The site on this target poses a mixed chemical problem. Target residues W80, Y93, W95 and Y112 offer broad aromatic surface, and L87, V96, C106 and C107 add smaller nonpolar patches. Basic residues K89, R100 and R108 are set among them, with acidic D42 to one side. Strands and loops also present backbone groups that can hydrogen-bond. A binder must therefore cover nonpolar surface while placing its charges and polar groups with care.

The target was the DUF1566 domain-containing protein from Parvibium lacunae, possibly a single domain of it. The binder was a minibinder of 85 residues. All structures and binding outcomes given here were computed; none was measured.

Target sequence: MKSNKAQFLKENLREGEVYAGIILGNEEPDYHLFLLPGEHTDIQWQSAMDWAKSIGGNLPTQREQSLLFANRKDEFKGSWYWSCETLAKDSSYAWVQGFRSGGQNCCRKNSYGHARAVRRLLVIE
Starting binder sequence: ETKRIRVRIAKVEDITDDEKDKTYKVDGELIEDDDGNERYKVNLKYGDEEITIILRKNEEEGWQVASFEDGDNNLVVKEIKEIEE

Structure prediction before any mutation:
């Protein structure tokens, strides 16, 4: 679909961003996911959360990390990257995704890991 | 270079049940990651699955998980300790 996607990206993709696709909402609107430029390779979870917000985005959710692995694995190193989600049973841990295999695990929040940020744009009908 | 390392691992669903923890004494092989950072590669078998964990030693926080290379699993590394033989 050359005209719709190309026009959408021309209007909405910001400098340095990479389009990652659509996340389907569960009782909420679908949204587009963009990967923001910039990364950390050595940052603790709370600092990563704060950093992502400071550049106009958020750390990805676990679902968003799955989409990023499927569509944009080439934008990541083969390390694990922080998500914005904590472990319900023990909030001293947060979820991560390794981008070599796409596996998701939990690590202590005081660990140093990789981070990249995303932003979301609602799908408008 | 090789270091002898004890790791303790549980599934996320079992994190509050210490009796389900599995403990391994393994060799950590010194490697260099893509950015030139010092890491230690550990291989172990959790159930039937081969697991590769990349560790690092942080000056302030001690041993930590840096990444998982293989396998999809809901595992948590609860303890990492260098041991002497």
């Amino acid at each position: 679909m050359k005209s719709n996607k190309a026009q959408f990206l021309k209007e909405n993709l910001r400098e340095g961003e990479v389009y990652a696709g659509i996340i389907l909402g569960n009782e909420e609107p679908d949204y587009h996911l963009f990967l923001l430029p910039g990364e950390h390779t050595d940052i603790q979870w709370q600092s990563a959360m704060d950093w992502a917000k400071s550049i106009g985005g958020n750390l990805p959710t676990q679902r968003e990390q799955s989409l990023l692995f499927a569509n944009r694995k080439d934008e990541f190193k083969g390390s694990w990257y922080w998500s914005c989600e904590t472990l319900a049973k023990d909030s001293s841990y947060a979820w991560v995704q390794g981008f070599r295999s796409g596996g998701q695990n939990c690590c202590r929040k005081n660990s140093y890991g990789h981070a990249r940020a995303v932003r979301r744009l609602l799908v408008i009908e | 270079e090789t270091k002898r390392i004890r790791v303790r691992i549980a599934k996320v669903e079992d994190i509050t049940d210490d009796e389900k923890d599995k403990t391994y004494k393994v060799d950590g092989e010194l490697i260099e990651d893509d950015d030139g950072n010092e890491r230690y590669k550990v291989n172990l078998k959790y159930g039937d699955e081969e697991i590769t964990i990349i560790l690092r030693k942080n000056e302030e926080e001690g041993w930590q998980v840096a990444s998982f290379e293989d396998g999809d699993n809901n595992l948590v590394v609860k303890e990492i300790k260098e041991i002497e033989e």

In the starting model, binder V12, I15 and V76 covered nonpolar and aromatic target surface, and F68 lay against target N105. Binder R56 formed a salt bridge with target D42, while N58, E61 and Q64 served the loop from N110 to Y112. The starting binder was the first working design. Each later design was compared with the working design of the moment and replaced it only if predicted to bind better.

## Design 1: N58M/F68K

Following N58M/F68K, the target was predicted to be bound worse than by the working design, which was kept. Binder N58, in a loop, had packed against target Y112, and M58 still did. Binder F68, on strand 5, had packed against target N105; K68 lay against target W80 instead. Nearby, binder E61 exchanged its hydrogen bond with target N110 for one with Y112, and the Q64 side chain lost its bond to the N110 backbone. Replacing an aromatic ring with a charged chain probably suited this partly nonpolar surface poorly, though the two changes were not separated.

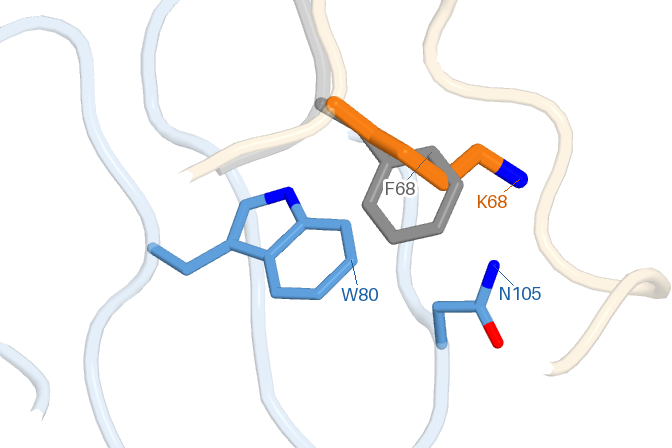
Close-up of F68K near target W80 and N105, with the old side chain in gray, the new one in orange and target residues in blue. These views use one predicted model apiece and draw its polar contacts as dashes; some don't hold up in repeat predictions, and the text doesn't count them.

## Design 2: E13Q/V65G

Introducing E13Q/V65G was predicted to lower binding to the target, and the working design stayed in place. Binder residue 13, in a loop, kept its backbone hydrogen bond to target K89 with either side chain. Binder V65, on strand 5, had only brushed target W80 and Y112; G65 made a backbone hydrogen bond to target S111. Elsewhere, E61 lost its contacts with target N110 and Q64 no longer packed on S111, while binder D35 gained contacts with target T41, K77 and H114. Glycine removed valine's nonpolar side chain, which may have contributed, but the paired change leaves this open.

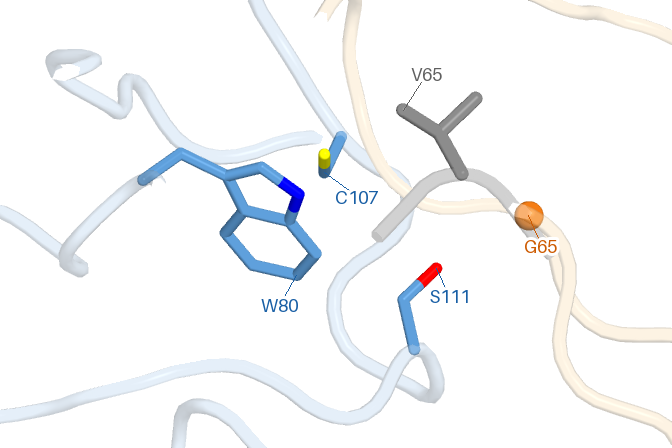
Close-up of V65G near target W80, C107 and S111.

## Design 3: N58Y/E69T

Owing to N58Y/E69T, the modelled complex weakened greatly, so neither change was carried forward. Before them, binder N58 had packed on target Y112, and E69, in a loop, had sat at the margin of target R100. The model did not settle on a reliable placement for this variant, so its new contacts cannot be read. Tyrosine is much larger than asparagine, and threonine lacks glutamate's negative charge; either difference could have mattered, and the result does not say which did.

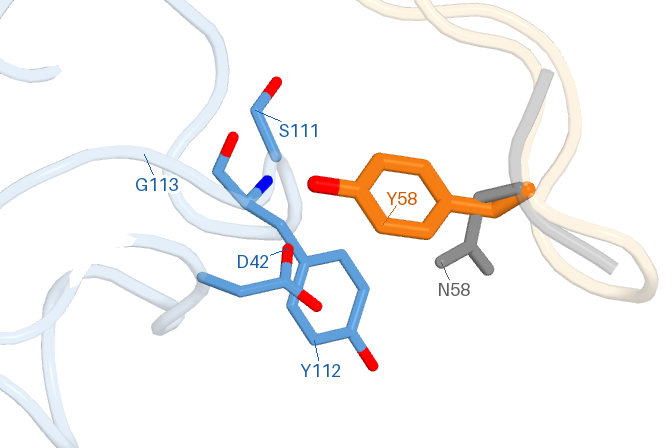
Close-up of N58Y, laid onto the earlier design's pose, near target D42, S111, Y112 and G113.

## Design 4: E69R

For the binder carrying E69R, association with the target was predicted to be strongly disfavored relative to the working design, which again remained. This change tested position 69 alone. Binder E69 had made only marginal contact with target R100, and the arginine variant had no dependable modelled placement from which to read contacts. A plausible reason is charge: the change put a positive side chain near the target's own positive R100, where a negative one had been.

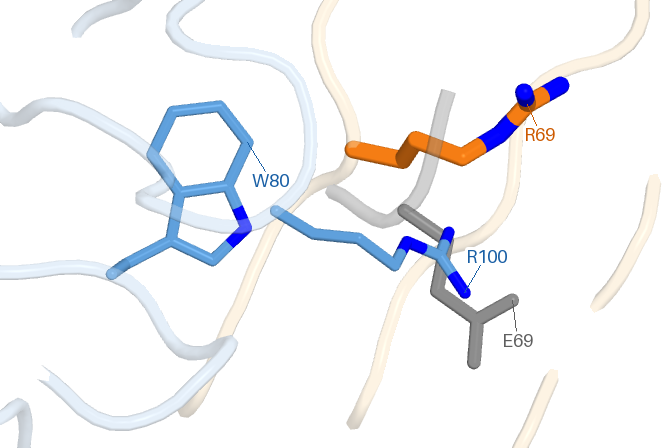
Close-up of E69R near target W80 and R100.

## Design 5: N73L

Following N73L, the target was predicted to be bound about as well as by the working design, and the change was not adopted. Binder N73, in a loop, had grazed target N105; L73 grazed Q104 and N105 without packing firmly on either. Around it, binder E69 gained a salt bridge with target R100, N74 packed on W95, and L75 gained a backbone-to-backbone hydrogen bond with C106. Against these, the Q64 side chain lost its bond to the N110 backbone. The original side chain had made little contact here, so exchanging it probably cost little.

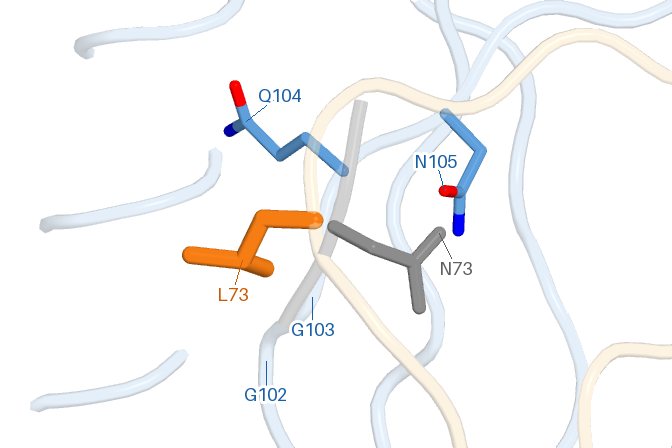
Close-up of N73L near target G102, G103, Q104 and N105.

## Design 6: I15V/N73T

Introducing I15V/N73T was predicted to raise binding to the target by a large margin, and this binder became the new working design. Binder I15, in a loop, had packed on target L87, K89 and Y93; the smaller V15 kept L87 and K89 but exchanged Y93 for D90. Binder N73 had barely met target N105. T73 formed a side-chain hydrogen bond to the Q104 backbone, and its own backbone bonded to N105. Binder T16 also packed on target K89, F68 reached C107, and the D72 backbone bonded to N105, although Q64 lost its bond to the N110 backbone. Threonine's small polar side chain appeared suited to this exposed backbone, but the gain belongs to the pair and cannot be divided between them.

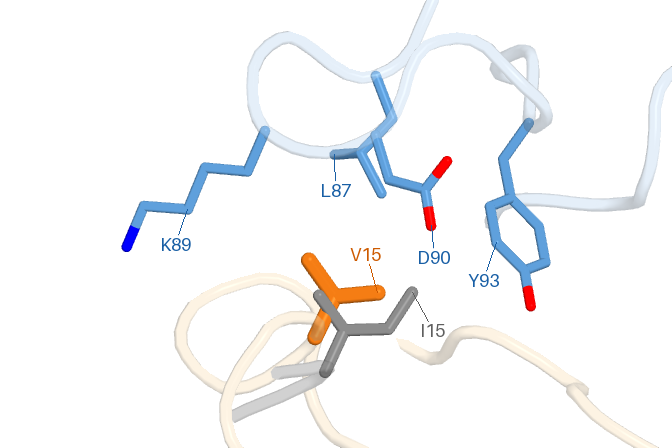
Close-up of I15V near target L87, K89, D90 and Y93.

## Design 7: V15R

Owing to V15R, the modelled complex weakened greatly, and V15 was retained. In the working design, binder V15 packed on target L87, K89 and D90. With arginine there, the model offered no trustworthy pose, so the replacement contacts are unknown. The likely difficulty was a long, positively charged side chain in a place that had held a compact nonpolar one, beside nonpolar L87 and positively charged K89 on the target.

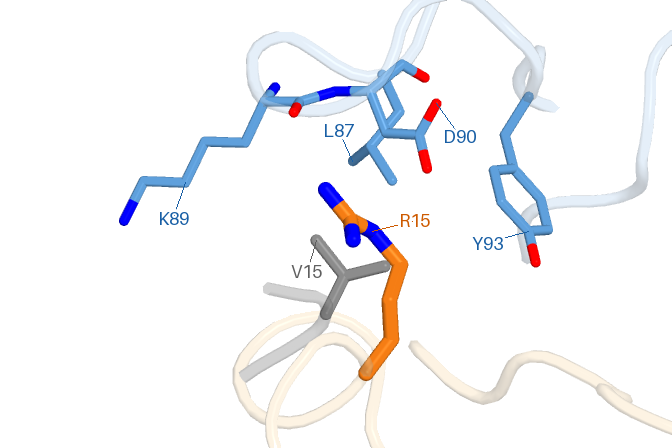
Close-up of V15R near target L87, K89, D90 and Y93.

## Design 8: R56N/K78M

For the binder carrying R56N/K78M, association with the target was predicted to be disfavored relative to the working design, which did not change. Binder R56, on strand 4, had formed a salt bridge with target D42; N56 held no lasting contact. Binder K78, on strand 6, had made a backbone hydrogen bond to target R108, whereas M78 packed on Y93. Binder V15 also lost its packing on target D90. Loss of the positive charge opposite D42 is a reasonable partial explanation, but the two changes were made together.

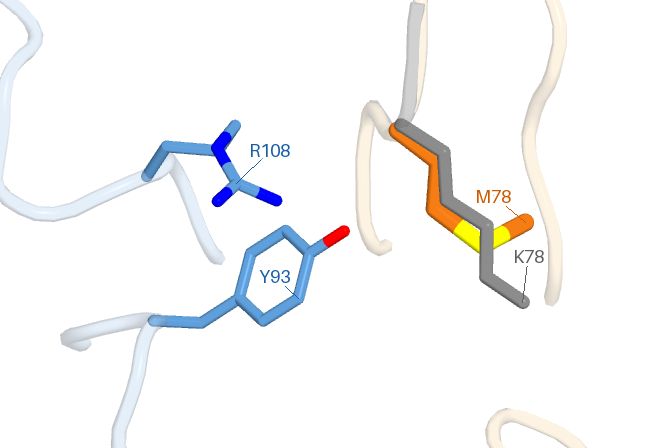
Close-up of K78M near target Y93 and R108.

## Design 9: R56K

Following R56K, the target was predicted to be bound about as well as by the working design, so arginine was kept. Binder R56 had paired with target D42. K56 maintained that salt bridge and added a side-chain hydrogen bond to the Y112 backbone, while binder E69 came to pack on target R100. Both residues carry a positive charge, which probably explains why the exchange was tolerated.

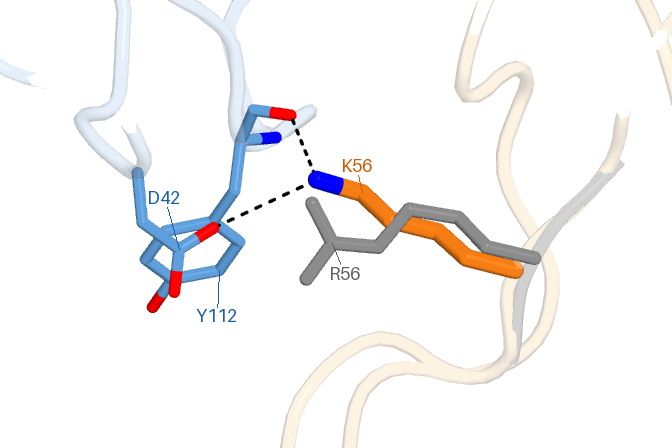
Close-up of R56K near target D42 and Y112.

## Design 10: F68G/T73D

Introducing F68G/T73D was predicted to lower binding to the target severely, and both original residues were kept. Binder F68 had packed on target W80, N105 and C107; G68 kept only a backbone-to-backbone hydrogen bond with W80. At binder position 73, aspartate retained the side-chain bond to the Q104 backbone and packed on G103, but the backbone bond to N105 disappeared. Binder V15, T16 and N58 also lost packing, on target D90, K89 and Y112 respectively. Removing the whole phenylalanine ring probably contributed, though the share due to T73D is unknown.

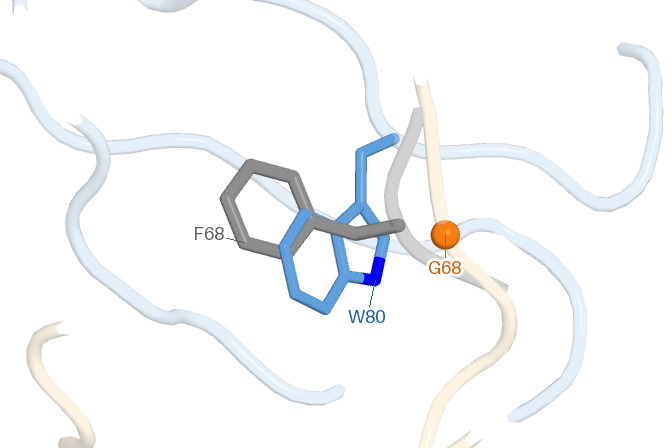
Close-up of F68G near target W80, with the old binder laid onto the new pose.

## Design 11: K78E

Owing to K78E, the modelled complex strengthened, and the change was carried into a new working design alongside V15 and T73. Binder K78 had made a backbone hydrogen bond to target R108; E78 packed on Y93 instead. The R56 side chain gained a bond to the Y112 backbone, L75 packed on target N105, and V76 packed on L87. There were losses too: the E13 backbone bond to K89, and V15's packing on L87 and D90. Replacing a positive charge with a negative one near basic target R108 offers a plausible reason, although no salt bridge between them was modelled.

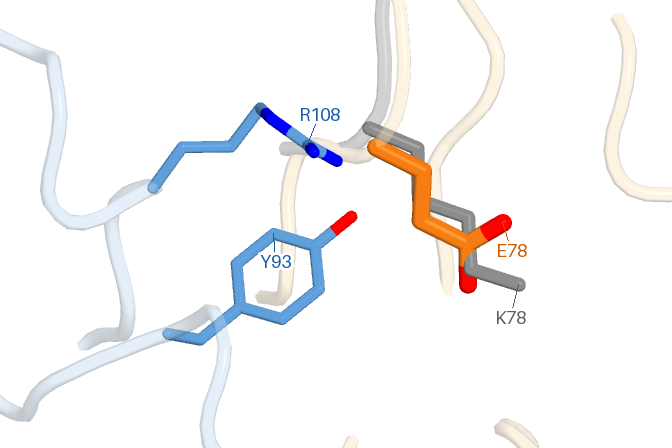
Close-up of K78E near target Y93 and R108.

## Design 12: R39K/R56I

For the binder carrying R39K/R56I, association with the target was predicted to be strongly disfavored relative to the working design, which was retained. Binder residue 39, on strand 3, had no lasting target contact before or after. Binder R56 had held a salt bridge with target D42 and a side-chain bond to the Y112 backbone; I56 held neither. The whole pose shifted, and T16, N58 and E60 lost contacts with target K89 or Y112. Isoleucine cannot supply the positive charge that faced D42, a likely contributor to the loss.

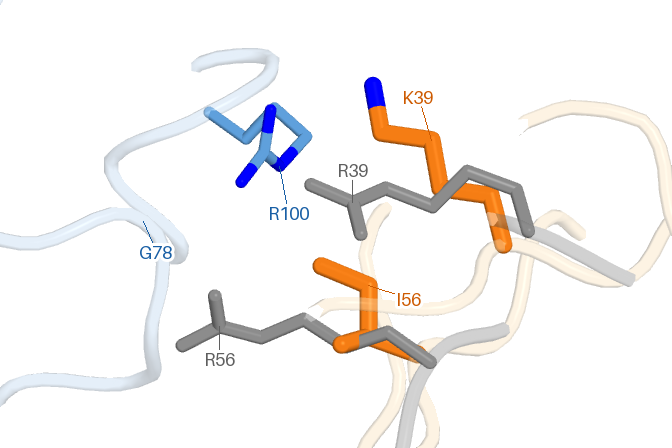
Close-up of R39K/R56I near target G78 and R100, with the old binder laid onto the new pose.

## Design 13: S67M/E69D

Following S67M/E69D, the target was predicted to be bound far worse than by the working design, and neither change was kept. Binder S67, on strand 5, had skirted target W80, while M67 packed on R100. Binder E69 had formed a salt bridge with target R100; D69 lost it and only approached S101. The R56 side-chain bond to the Y112 backbone and the D72 and T73 backbone bonds to N105 also vanished. Aspartate has the same charge as glutamate but is shorter, which may have left R100 unpaired; the effect of M67 was not separated.

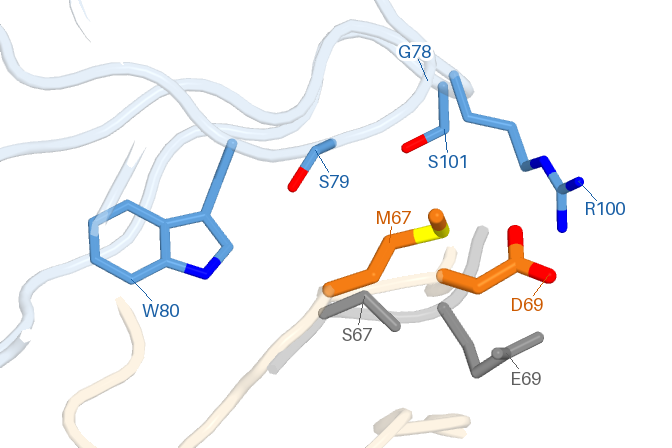
Close-up of S67M/E69D near target G78, S79, W80, R100 and S101.

## Design 14: V12Q

Introducing V12Q was predicted to lower binding to the target by a large margin, so V12 stayed. Binder V12, in a loop, packed on target L87 and W95 and made a backbone hydrogen bond to K89. Q12 still packed on L87 and W95, but the backbone bond was gone. At a distance, the A66 backbone bond to target W80 and the salt bridge between E69 and R100 were also lost. A polar side chain probably suited this nonpolar surface less well, yet the local contacts alone do not account for so large a drop.

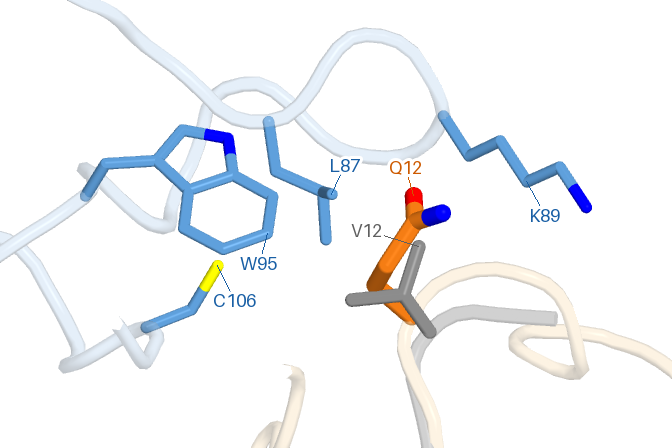
Close-up of V12Q near target L87, K89, W95 and C106.

## Design 15: R56K/S67M

Owing to R56K/S67M, the modelled complex weakened, and the working design was left as it was. Binder K56 kept the salt bridge with target D42 and packed on D42 and Y112, but lost the side-chain bond to the Y112 backbone. M67 went from S67's marginal contact with W80 to packing on W80, W82, V96, C107, Y112 and G113. It also gained a backbone-to-backbone bond with Y112. The pose shifted, costing V12 its packing on W95 and N58 and E60 their contacts with Y112. The larger residue at 67 may have displaced its neighbours, but the contacts gained leave the poorer prediction only partly explained.

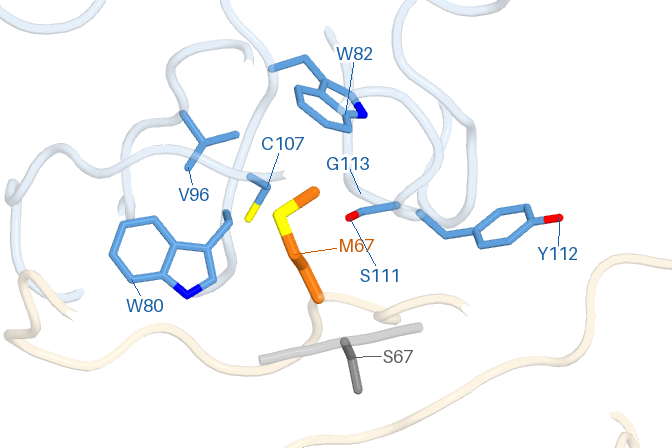
Close-up of S67M near target W80, W82, V96, C107, S111, Y112 and G113, with the old binder laid onto the new pose.

## Design 16: S67M

For the binder carrying S67M, association with the target was predicted to be disfavored relative to the working design, and S67 was retained. Tested alone, M67 merely skimmed target G78, S79, W80 and R100, where S67 had skimmed W80. Binder Q64 packed on target Y112 and the E78 backbone bonded to R108. In return, the R56 side chain lost its bond to the Y112 backbone, and V76 lost its packing on L87. Methionine's extra bulk seemed to bring no firm contact of its own while neighbouring ones were disturbed.

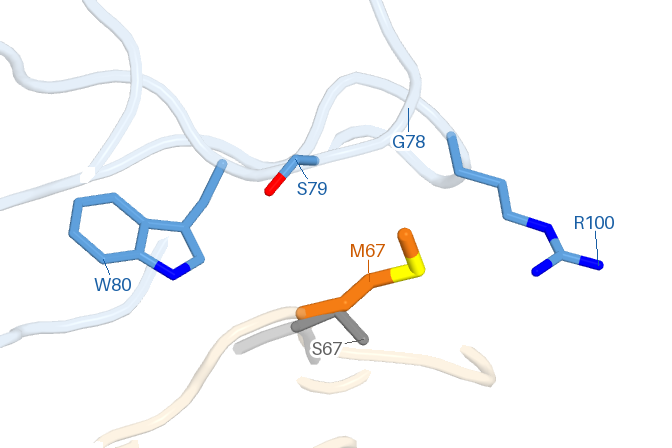
Close-up of S67M near target G78, S79, W80 and R100.

## Design 17: R39K/V65Y

Following R39K/V65Y, the target was predicted to be bound far worse than by the working design, which stood unchanged. Binder R39 had no lasting target contact, and the V65 backbone had bonded to target W80. No credible pose emerged for the variant, so the fate of that bond is unknown. Tyrosine's much larger side chain may have been hard to fit at position 65, but the pairing with R39K prevents a firm assignment.

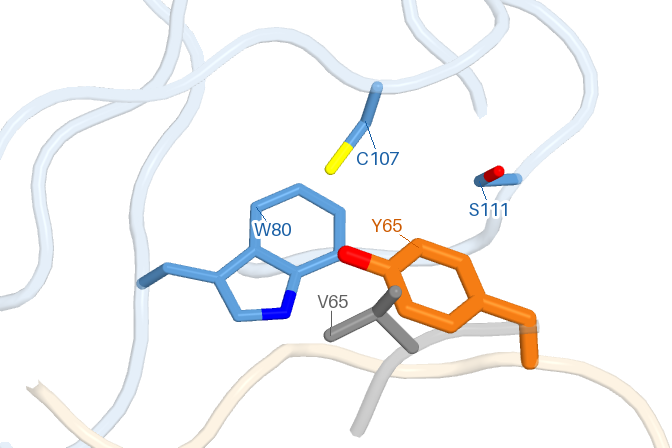
Close-up of V65Y near target W80, C107 and S111.

## The final design

The best design overall was the binder carrying I15V/N73T/K78E, predicted to bind far better than the starting design.

Final binder sequence: ETKRIRVRIAKVEDVTDDEKDKTYKVDGELIEDDDGNERYKVNLKYGDEEITIILRKNEEEGWQVASFEDGDTNLVVEEIKEIEE

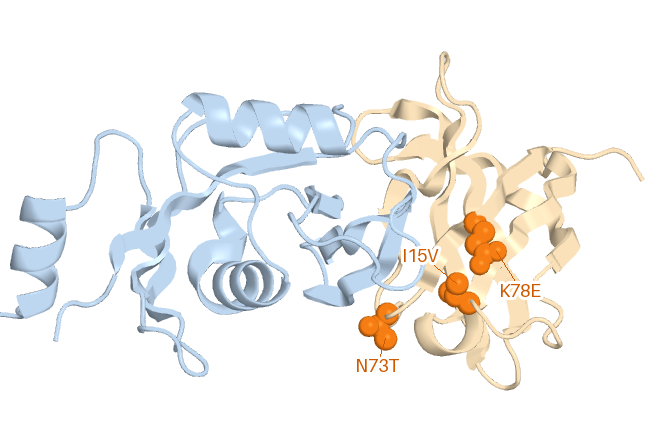
The whole final complex, with the target in pale blue, the binder in pale orange, and the side chains that differ from the start as orange spheres.

## What this target favors in a binder

The predictions favored compact nonpolar residues at binder positions 12 and 15, facing target L87 and its surroundings. V12 was clearly preferred to glutamine, and V15 to arginine. Whether valine improves on isoleucine at 15 remains open, because that change came together with N73T.

Binder position 68 appeared to need an aromatic side chain against target W80, N105 and C107; lysine and glycine both appeared in poorer designs, each with a second change. Position 67 favored small serine: methionine was unfavorable alone and in both combinations. Valine is the safer choice at 65, although glycine and tyrosine were tried only in pairs. Asparagine is likewise the cautious choice at 58, beside target Y112.

Charge placement mattered as well. Position 56 should carry a positive charge facing target D42; arginine and lysine were about equal when compared alone, while asparagine and isoleucine accompanied losses. Position 69 favored glutamate near target R100. Arginine there was strongly unfavorable, and the designs with threonine or aspartate also did poorly, though in company. Position 78 favored glutamate over lysine near target R108 and Y93.

At position 73, threonine was part of the largest predicted gain and could bond to the target backbone around Q104 and N105. Leucine there was merely neutral, and aspartate appeared only in a poor pair. Overall, the predictions advise against adding positive charge near target K89 or R100, removing it opposite D42, or placing bulk at position 67. They also caution against judging a change by its new contacts alone, since M67 gained many in one design and was still predicted to bind worse.